# Side-chain swaps in a nanobody against a Pseudomonas prophage protein

The target was a prophage protein from Pseudomonas.

Target sequence: MDNESLLVHACESLASASIMTSDIAAYVDSPQRQTILAIQQIIMLAELAVNRVLDNVEGTRTPAHS

Starting nanobody (VHH), numbered sequentially along the chain: QVQLQESGGGSVQAGGSLKLSCAASGRSFRTYIVGWFRQAPGQDREFVATILRAGTTYYADSVKGRFTISRDNAKNTGYLQMNSLKPEDTAVYYCAAGRLSGIYDPDGYDYWGQGTQVTVSS

Co-folded model of the target and the binder:
Amino acid sequence: MDNESLLVHACESLASASIMTSDIAAYVDSPQRQTILAIQQIIMLAELAVNRVLDNVEGTRTPAHS
Amino acid sequence: QVQLQESGGGSVQAGGSLKLSCAASGRSFRTYIVGWFRQAPGQDREFVATILRAGTTYYADSVKGRFTISRDNAKNTGYLQMNSLKPEDTAVYYCAAGRLSGIYDPDGYDYWGQGTQVTVSS
Repeated sequence: MDNESLLVHACESLASASIMTSDIAAYVDSPQRQTILAIQQIIMLAELAVNRVLDNVEGTRTPAHS
Repeated sequence: QVQLQESGGGSVQAGGSLKLSCAASGRSFRTYIVGWFRQAPGQDREFVATILRAGTTYYADSVKGRFTISRDNAKNTGYLQMNSLKPEDTAVYYCAAGRLSGIYDPDGYDYWGQGTQVTVSS
């Protein structure tokens, strides 16, 4: 599996975790809810970093033979 | 930069089906989350469905079991299959692309199509 595909799958996992924390936050009490939402923001910052690496990988990629 | 173009909208009787397409150009769709939103007159844009980069899907409760979101990264195209349509589904449908996992909020998406009208008559 190439690096771009690995990063895409990492983003999938991060996004899934982020959405899971958002969905669960509706069912927990206020102090724990704030912690869950803070975890979500940390996950989204990691997702942003991976997306930036993806842009660099795409930008240096040689086009495939026609 | 990603440019999005919706197609497949139209008029249909209640109980009918439509399949919307979202063709992307400029950059590969592969690294983007793809979402569909809809807006009825006088309403805010409403989340309909999102498909993540590798195919994980999420749906609004109002469309679960009736709509199916899909993507074909080789064709740079997203799809929304809409079955069992109701008059309440009447809206302009927008395709969106983004990289943030705040999928329910329109502000989480960077690129938007112009919209395609879907009208469901009773």

All structures here were modeled, and every effect on binding is a prediction rather than a measurement.

## The CDR1 edge and the surface around target I19

In silico, R27A left predicted affinity for the target about where it had started. Binder R27, in CDR1, had formed salt bridges with target D55 and E58, whereas alanine made no lasting contact. Those ion pairs were apparently dispensable, perhaps because binder R99 reached the same acidic residues, and because water competes well for exposed charges. The starting design remained the parent, the best design so far and the basis of the next variant.

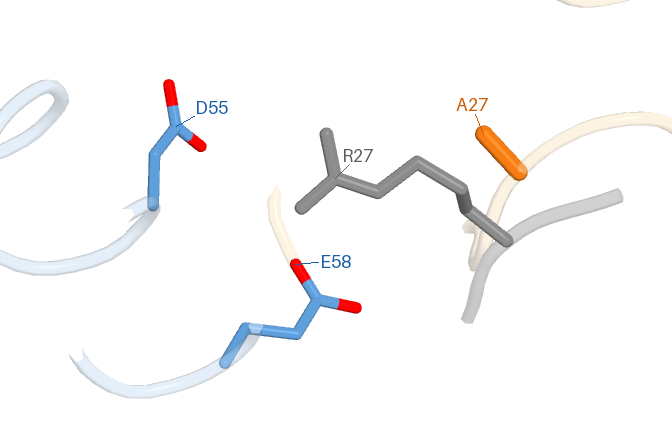
R27A beside target D55 and E58, with the old side chain in gray, the new one in orange and target residues in blue. Dashes in these pictures mark polar contacts in a single prediction; only those that persist from model to model count as bonds in the text.

The swap I103M seemed to hurt predicted binding. Binder I103, in CDR3, had rested against target I19, an aliphatic side chain on a helix. The methionine variant could not be placed reliably on the target, so there were no new contacts to compare. Methionine is also hydrophobic, but it is longer and more flexible, and it may have fitted less snugly than the compact, branched isoleucine. The parent kept I103.

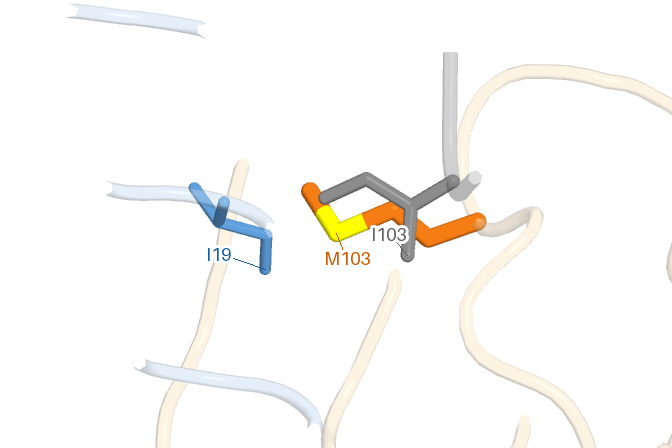
I103M shown with target I19.

Carrying S101D, the binder was predicted to attach far less firmly. Binder S101, in CDR3, had lain against target A15 and hydrogen-bonded to target S18 and E47. With aspartate, modeling gave no dependable arrangement of the complex. A larger side chain probably lacked room so close to the target helices, and its negative charge would also have faced the E47 carboxylate. The swap was dropped.

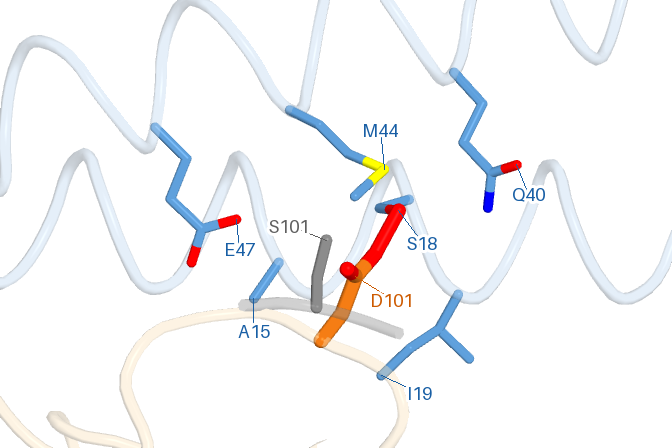
S101D among target A15, S18, I19, Q40, M44 and E47.

Y58W, applied to the parent, yielded a binder of roughly equivalent computed affinity. Binder Y58, in CDR2, had leaned on target I19. Tryptophan kept that contact and extended to target M20. Elsewhere, binder S101 came against target I19, and binder R30 no longer sat near the like-charged target R61. These changes looked favorable but brought no net gain, which suggested that either aromatic ring covered I19 adequately. Y58 stayed.

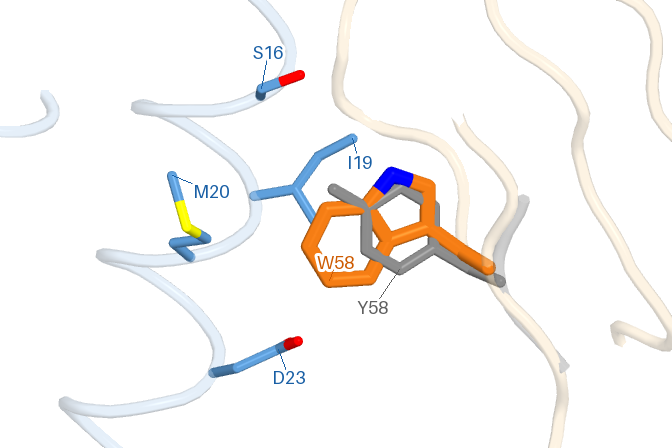
Y58W with target S16, I19, M20 and D23.

In silico, I103L lowered the expected affinity. Leucine has the same atoms as isoleucine but branches one carbon farther from the backbone. Where binder I103 had met target I19, the leucine variant gave no trustworthy bound structure. Since methionine had also fallen short, hydrophobicity alone seemed insufficient, and the β-branched shape of isoleucine probably mattered for the fit or for the loop's conformation. The parent was unchanged.

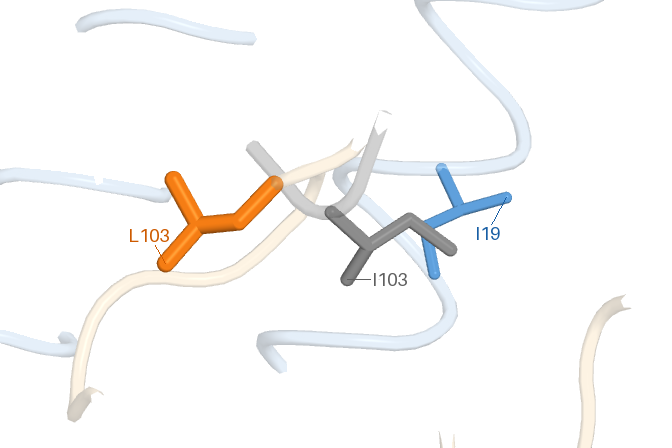
I103L next to target I19.

## The loops facing the target's acidic residues and Q40

The double swap S28K/R53K seemed to help predicted binding greatly. In CDR1, binder S28 had made no persistent contact. K28 lay against target E4 and E58, with a salt bridge to E4 and a backbone hydrogen bond to E58, a natural use of lysine on an acidic surface. In CDR2, binder K53 kept the arginine's contact with target C11, its backbone hydrogen bond to target E12 and its hydrogen bond to target N51, but let go of target V8.

CDR3 adjusted too: binder R99 gained a hydrogen bond to target N51, binder L100 met target E47, and binder S101 met target I19. Binder R27 lost its salt bridge to target E58, and binder R30 was no longer close to target R61. This variant alone could not divide the credit between the swaps. Both went into the new parent.

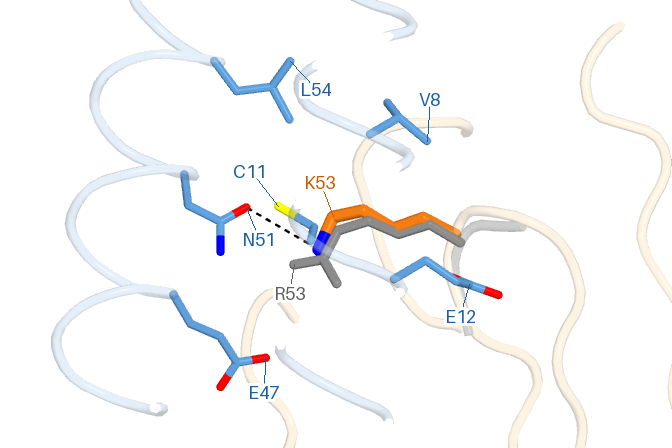
R53K with target V8, C11, E12, E47, N51 and L54.

Carrying S101G, the binder was expected to attach more firmly. Binder S101 had touched target A15 and I19 and hydrogen-bonded to target S18 and E47. Glycine gave up all of that, retaining only the backbone hydrogen bond to E47, so the contacts did not explain the gain. One reading, consistent with S101D, was that the site was cramped and the loop settled better without a side chain. Glycine also permits backbone angles that strain other residues. This variant became the parent.

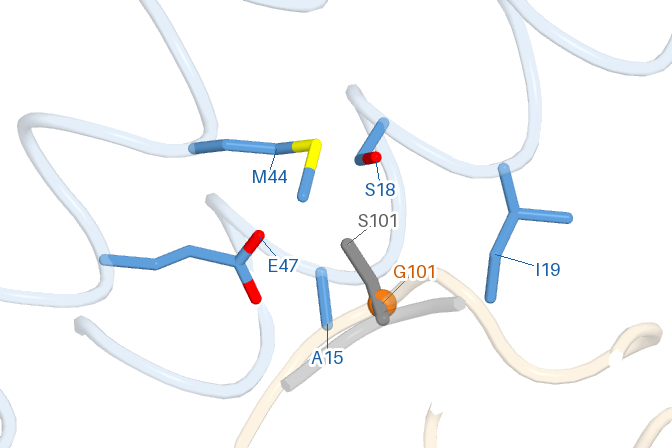
S101G among target A15, S18, I19, M44 and E47.

L100P/G101R, applied to that parent, yielded a far looser binder in the prediction. Binder L100 had nestled against target E47 and L48, and binder G101 had made its backbone bond to E47. The variant had no reliably modeled binding mode. Proline could have distorted CDR3, and arginine could have overfilled position 101 despite a charge complementary to E47, but the two effects were not separable. Neither swap was kept.

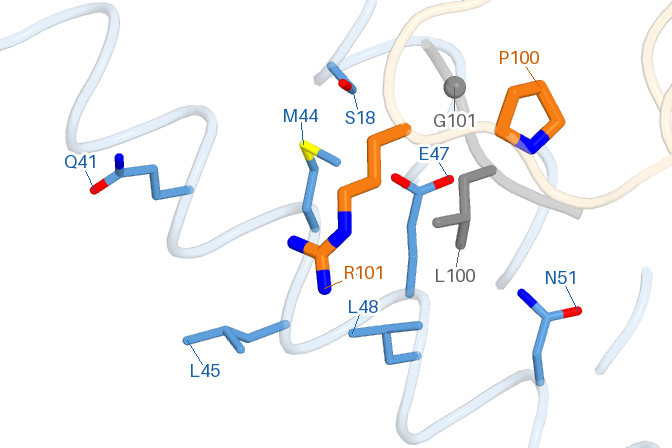
L100P/G101R laid onto the earlier design's pose, with target S18, Q41, M44, L45, E47, L48 and N51.

In silico, the reversion K53R lowered predicted affinity. Arginine kept the contact with target C11 and the backbone bond to target E12. This time, however, it made no hydrogen bond to target N51, and instead lay along E12 and formed a salt bridge with it. Binder G55 and T56 lost their backbone hydrogen bonds to E12, and binder L52 parted from target A15.

The new ion pair seemed to come at the expense of the surrounding CDR2 network. The reversion also showed that lysine at 53 contributed in its own right, at least in this parent, while the share of S28K remained unknown. K53 stayed.

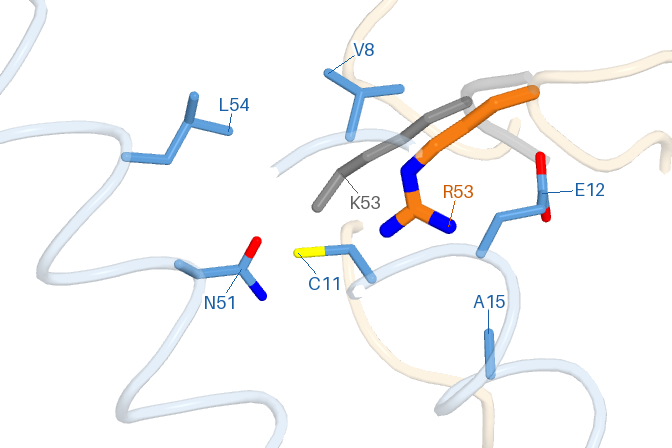
K53R with target V8, C11, E12, A15, N51 and L54.

G101N seemed to hurt computed binding severely. Binder G101 had held target E47 through a backbone bond, and the asparagine variant could not be positioned with any certainty. Asparagine is close to aspartate in size but neutral, so charge repulsion could not account for both results. Limited room was the simpler inference, fitting the order of glycine first, serine next and the larger residues far behind. The parent kept G101.

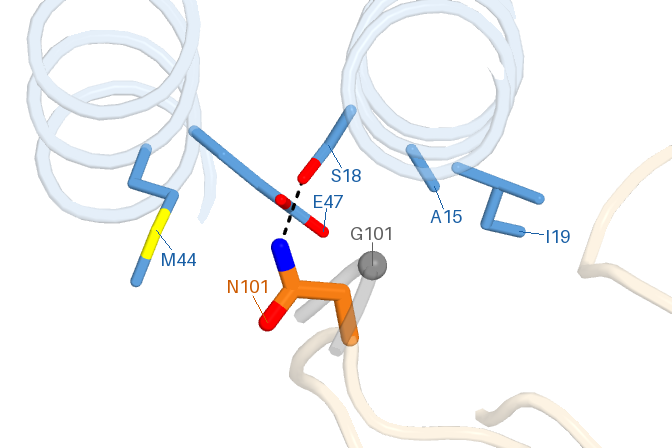
G101N among target A15, S18, I19, M44 and E47.

Carrying R99K, the binder was predicted to attach about as firmly as the parent. Like arginine, lysine at this CDR3 position lay against target N51, made a backbone hydrogen bond to it and formed a salt bridge with target D55. A further hydrogen bond to N51 disappeared, as did the packing of binder K28 against target E4. A long, positive side chain appeared to suffice, with or without the guanidinium group. R99 was retained.

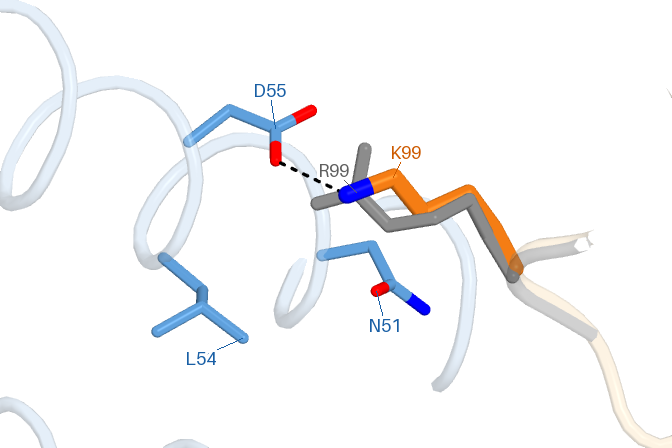
R99K beside target N51, L54 and D55.

G102L, applied to the parent, yielded a tighter predicted binder. Binder G102, in CDR3, had no stable contact with the target, while leucine reached target Q40. Glutamine has a polar tip, but its methylene groups offer a surface that a nonpolar side chain can cover. That probably explained the gain, which came even though binder K28 stopped resting against target E4. Adjacent positions thus had very different room for a side chain. G102L was carried into the new parent.

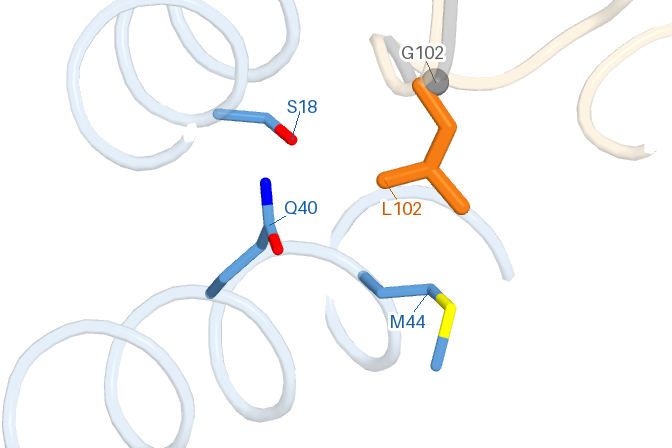
G102L with target S18, Q40 and M44.

## CDR2 around target E12

In silico, L52T/Y58M sharply lowered the expected affinity. Binder L52 had spanned target E12, A15 and I19, whereas the smaller, polar threonine only hydrogen-bonded to E12. Binder Y58 had covered target I19, but methionine merely grazed I19 and target D23. The backbone bonds from binder G55 and T56 to E12 were lost, along with the packing of binder R30 against target E4. Thinner hydrophobic cover and a disturbed loop were plausible causes, though neither swap could be blamed individually. Both were discarded.

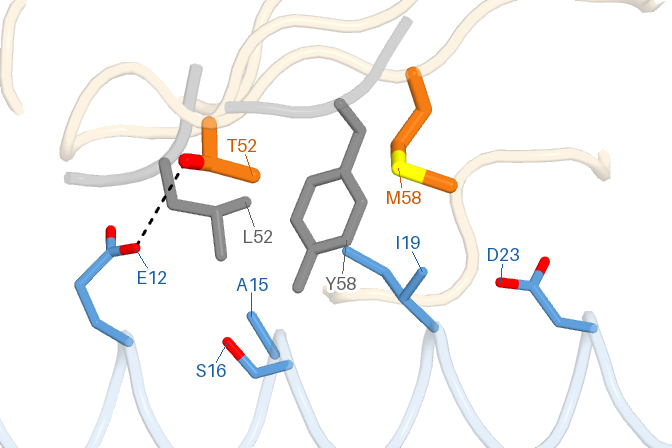
L52T/Y58M with target E12, A15, S16, I19 and D23.

T56N seemed neutral for predicted binding. Binder T56 had hydrogen-bonded to target E12 through both backbone and side chain. Asparagine preserved this arrangement and added some packing against E12. A hydroxyl and an amide can each donate a hydrogen bond to a carboxylate, which probably made them interchangeable here. The parent kept T56.

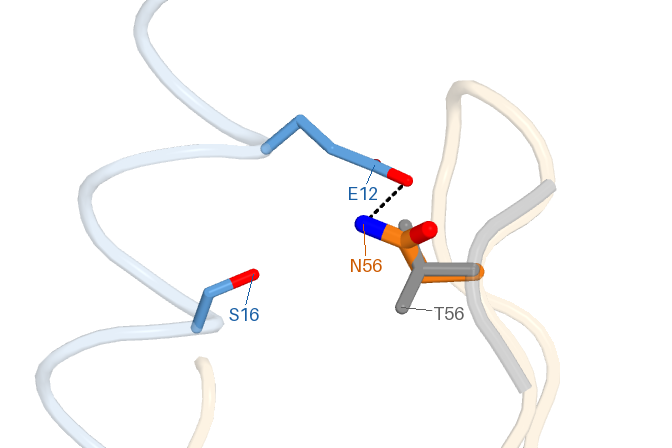
T56N beside target E12 and S16.

Carrying G55V, the binder was modeled as attaching less firmly. Valine preserved the backbone hydrogen bond that binder G55 had made to target E12, but added no contact, and neighboring binder A54 no longer pressed against E12. Glycine often enables tight turns that a β-branched residue accommodates poorly, so strain in CDR2 was a reasonable inference. G55 stayed.

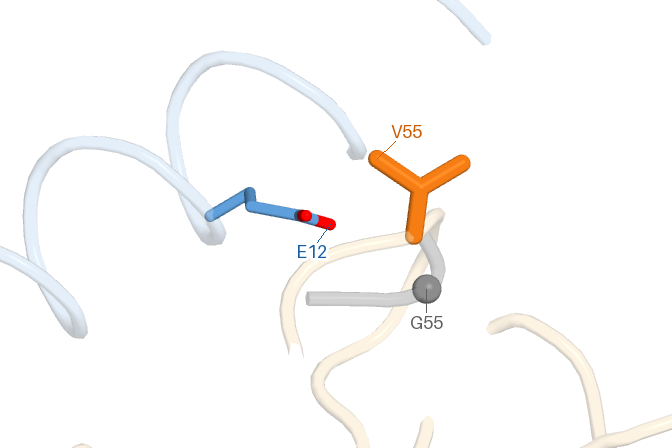
G55V next to target E12.

K53V, applied to the parent, yielded a far looser predicted binder. Binder K53 had touched target C11 and hydrogen-bonded to target N51. Valine kept the backbone bond to target E12 and sat against target V8 and E12, but reached neither C11 nor N51. Binder G55 also lost its backbone bond to E12. As with K53R, new local contacts apparently could not make up for losing the link to N51 and loosening the loop. The swap was not kept.

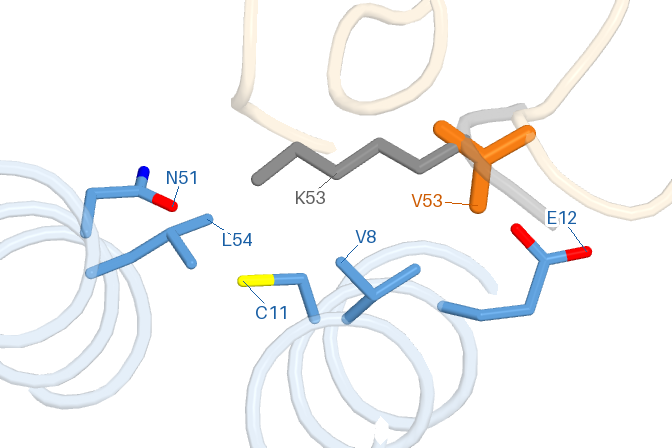
K53V with target V8, C11, E12, N51 and L54.

## The whole interface

The best design overall carried S28K/R53K/S101G/G102L. It was predicted to bind far better than the starting nanobody, and its interface was modeled with confidence.

Final sequence: QVQLQESGGGSVQAGGSLKLSCAASGRKFRTYIVGWFRQAPGQDREFVATILKAGTTYYADSVKGRFTISRDNAKNTGYLQMNSLKPEDTAVYYCAAGRLGLIYDPDGYDYWGQGTQVTVSS

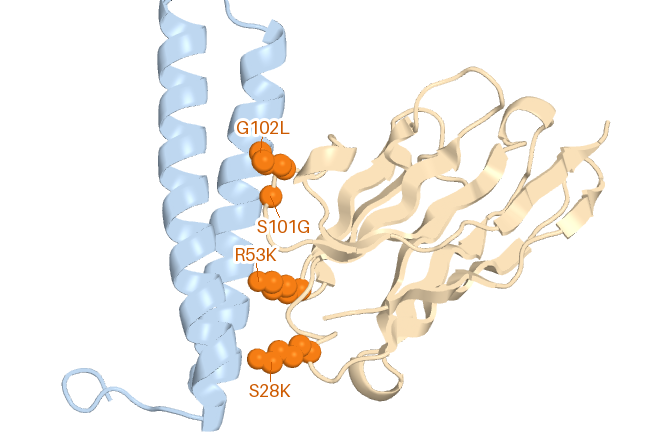
The final complex, with the target in pale blue, the binder in pale orange and the side chains that differ from the start as orange spheres.

The predictions favored a CDR2 that gripped target E12 through backbone hydrogen bonds from binder positions 53 to 56. Lysine suited position 53, where it reached target C11 and N51. Glycine suited 55, and a small hydrogen-bond donor, threonine or asparagine, served at 56. Next to this, binder L52, Y58, I103 and Y104 clustered around target I19, with Y104 also hydrogen-bonding to target D23. Isoleucine was preferred at 103, while tyrosine and tryptophan did about equally well at 58.

Elsewhere in CDR3, the favored pattern was arginine or lysine at 99 facing target N51 and D55, glycine at 101 beside target E47, and leucine at 102 against target Q40. Binder L100 covered target M44, E47 and L48, although it was never varied alone. In CDR1, the untested binder residues R30 and T31 met target E4, S5 and L54. Binder R27 had appeared dispensable, and K28 was not among the final design's steady contacts.

The predictions argued against bulk at binder position 101, leucine or methionine at 103, arginine or valine at 53, valine at 55, and the pairs L52T/Y58M and L100P/G101R. On the whole, they favored side chains that fitted the available space and left the backbone bonds to target E12 intact.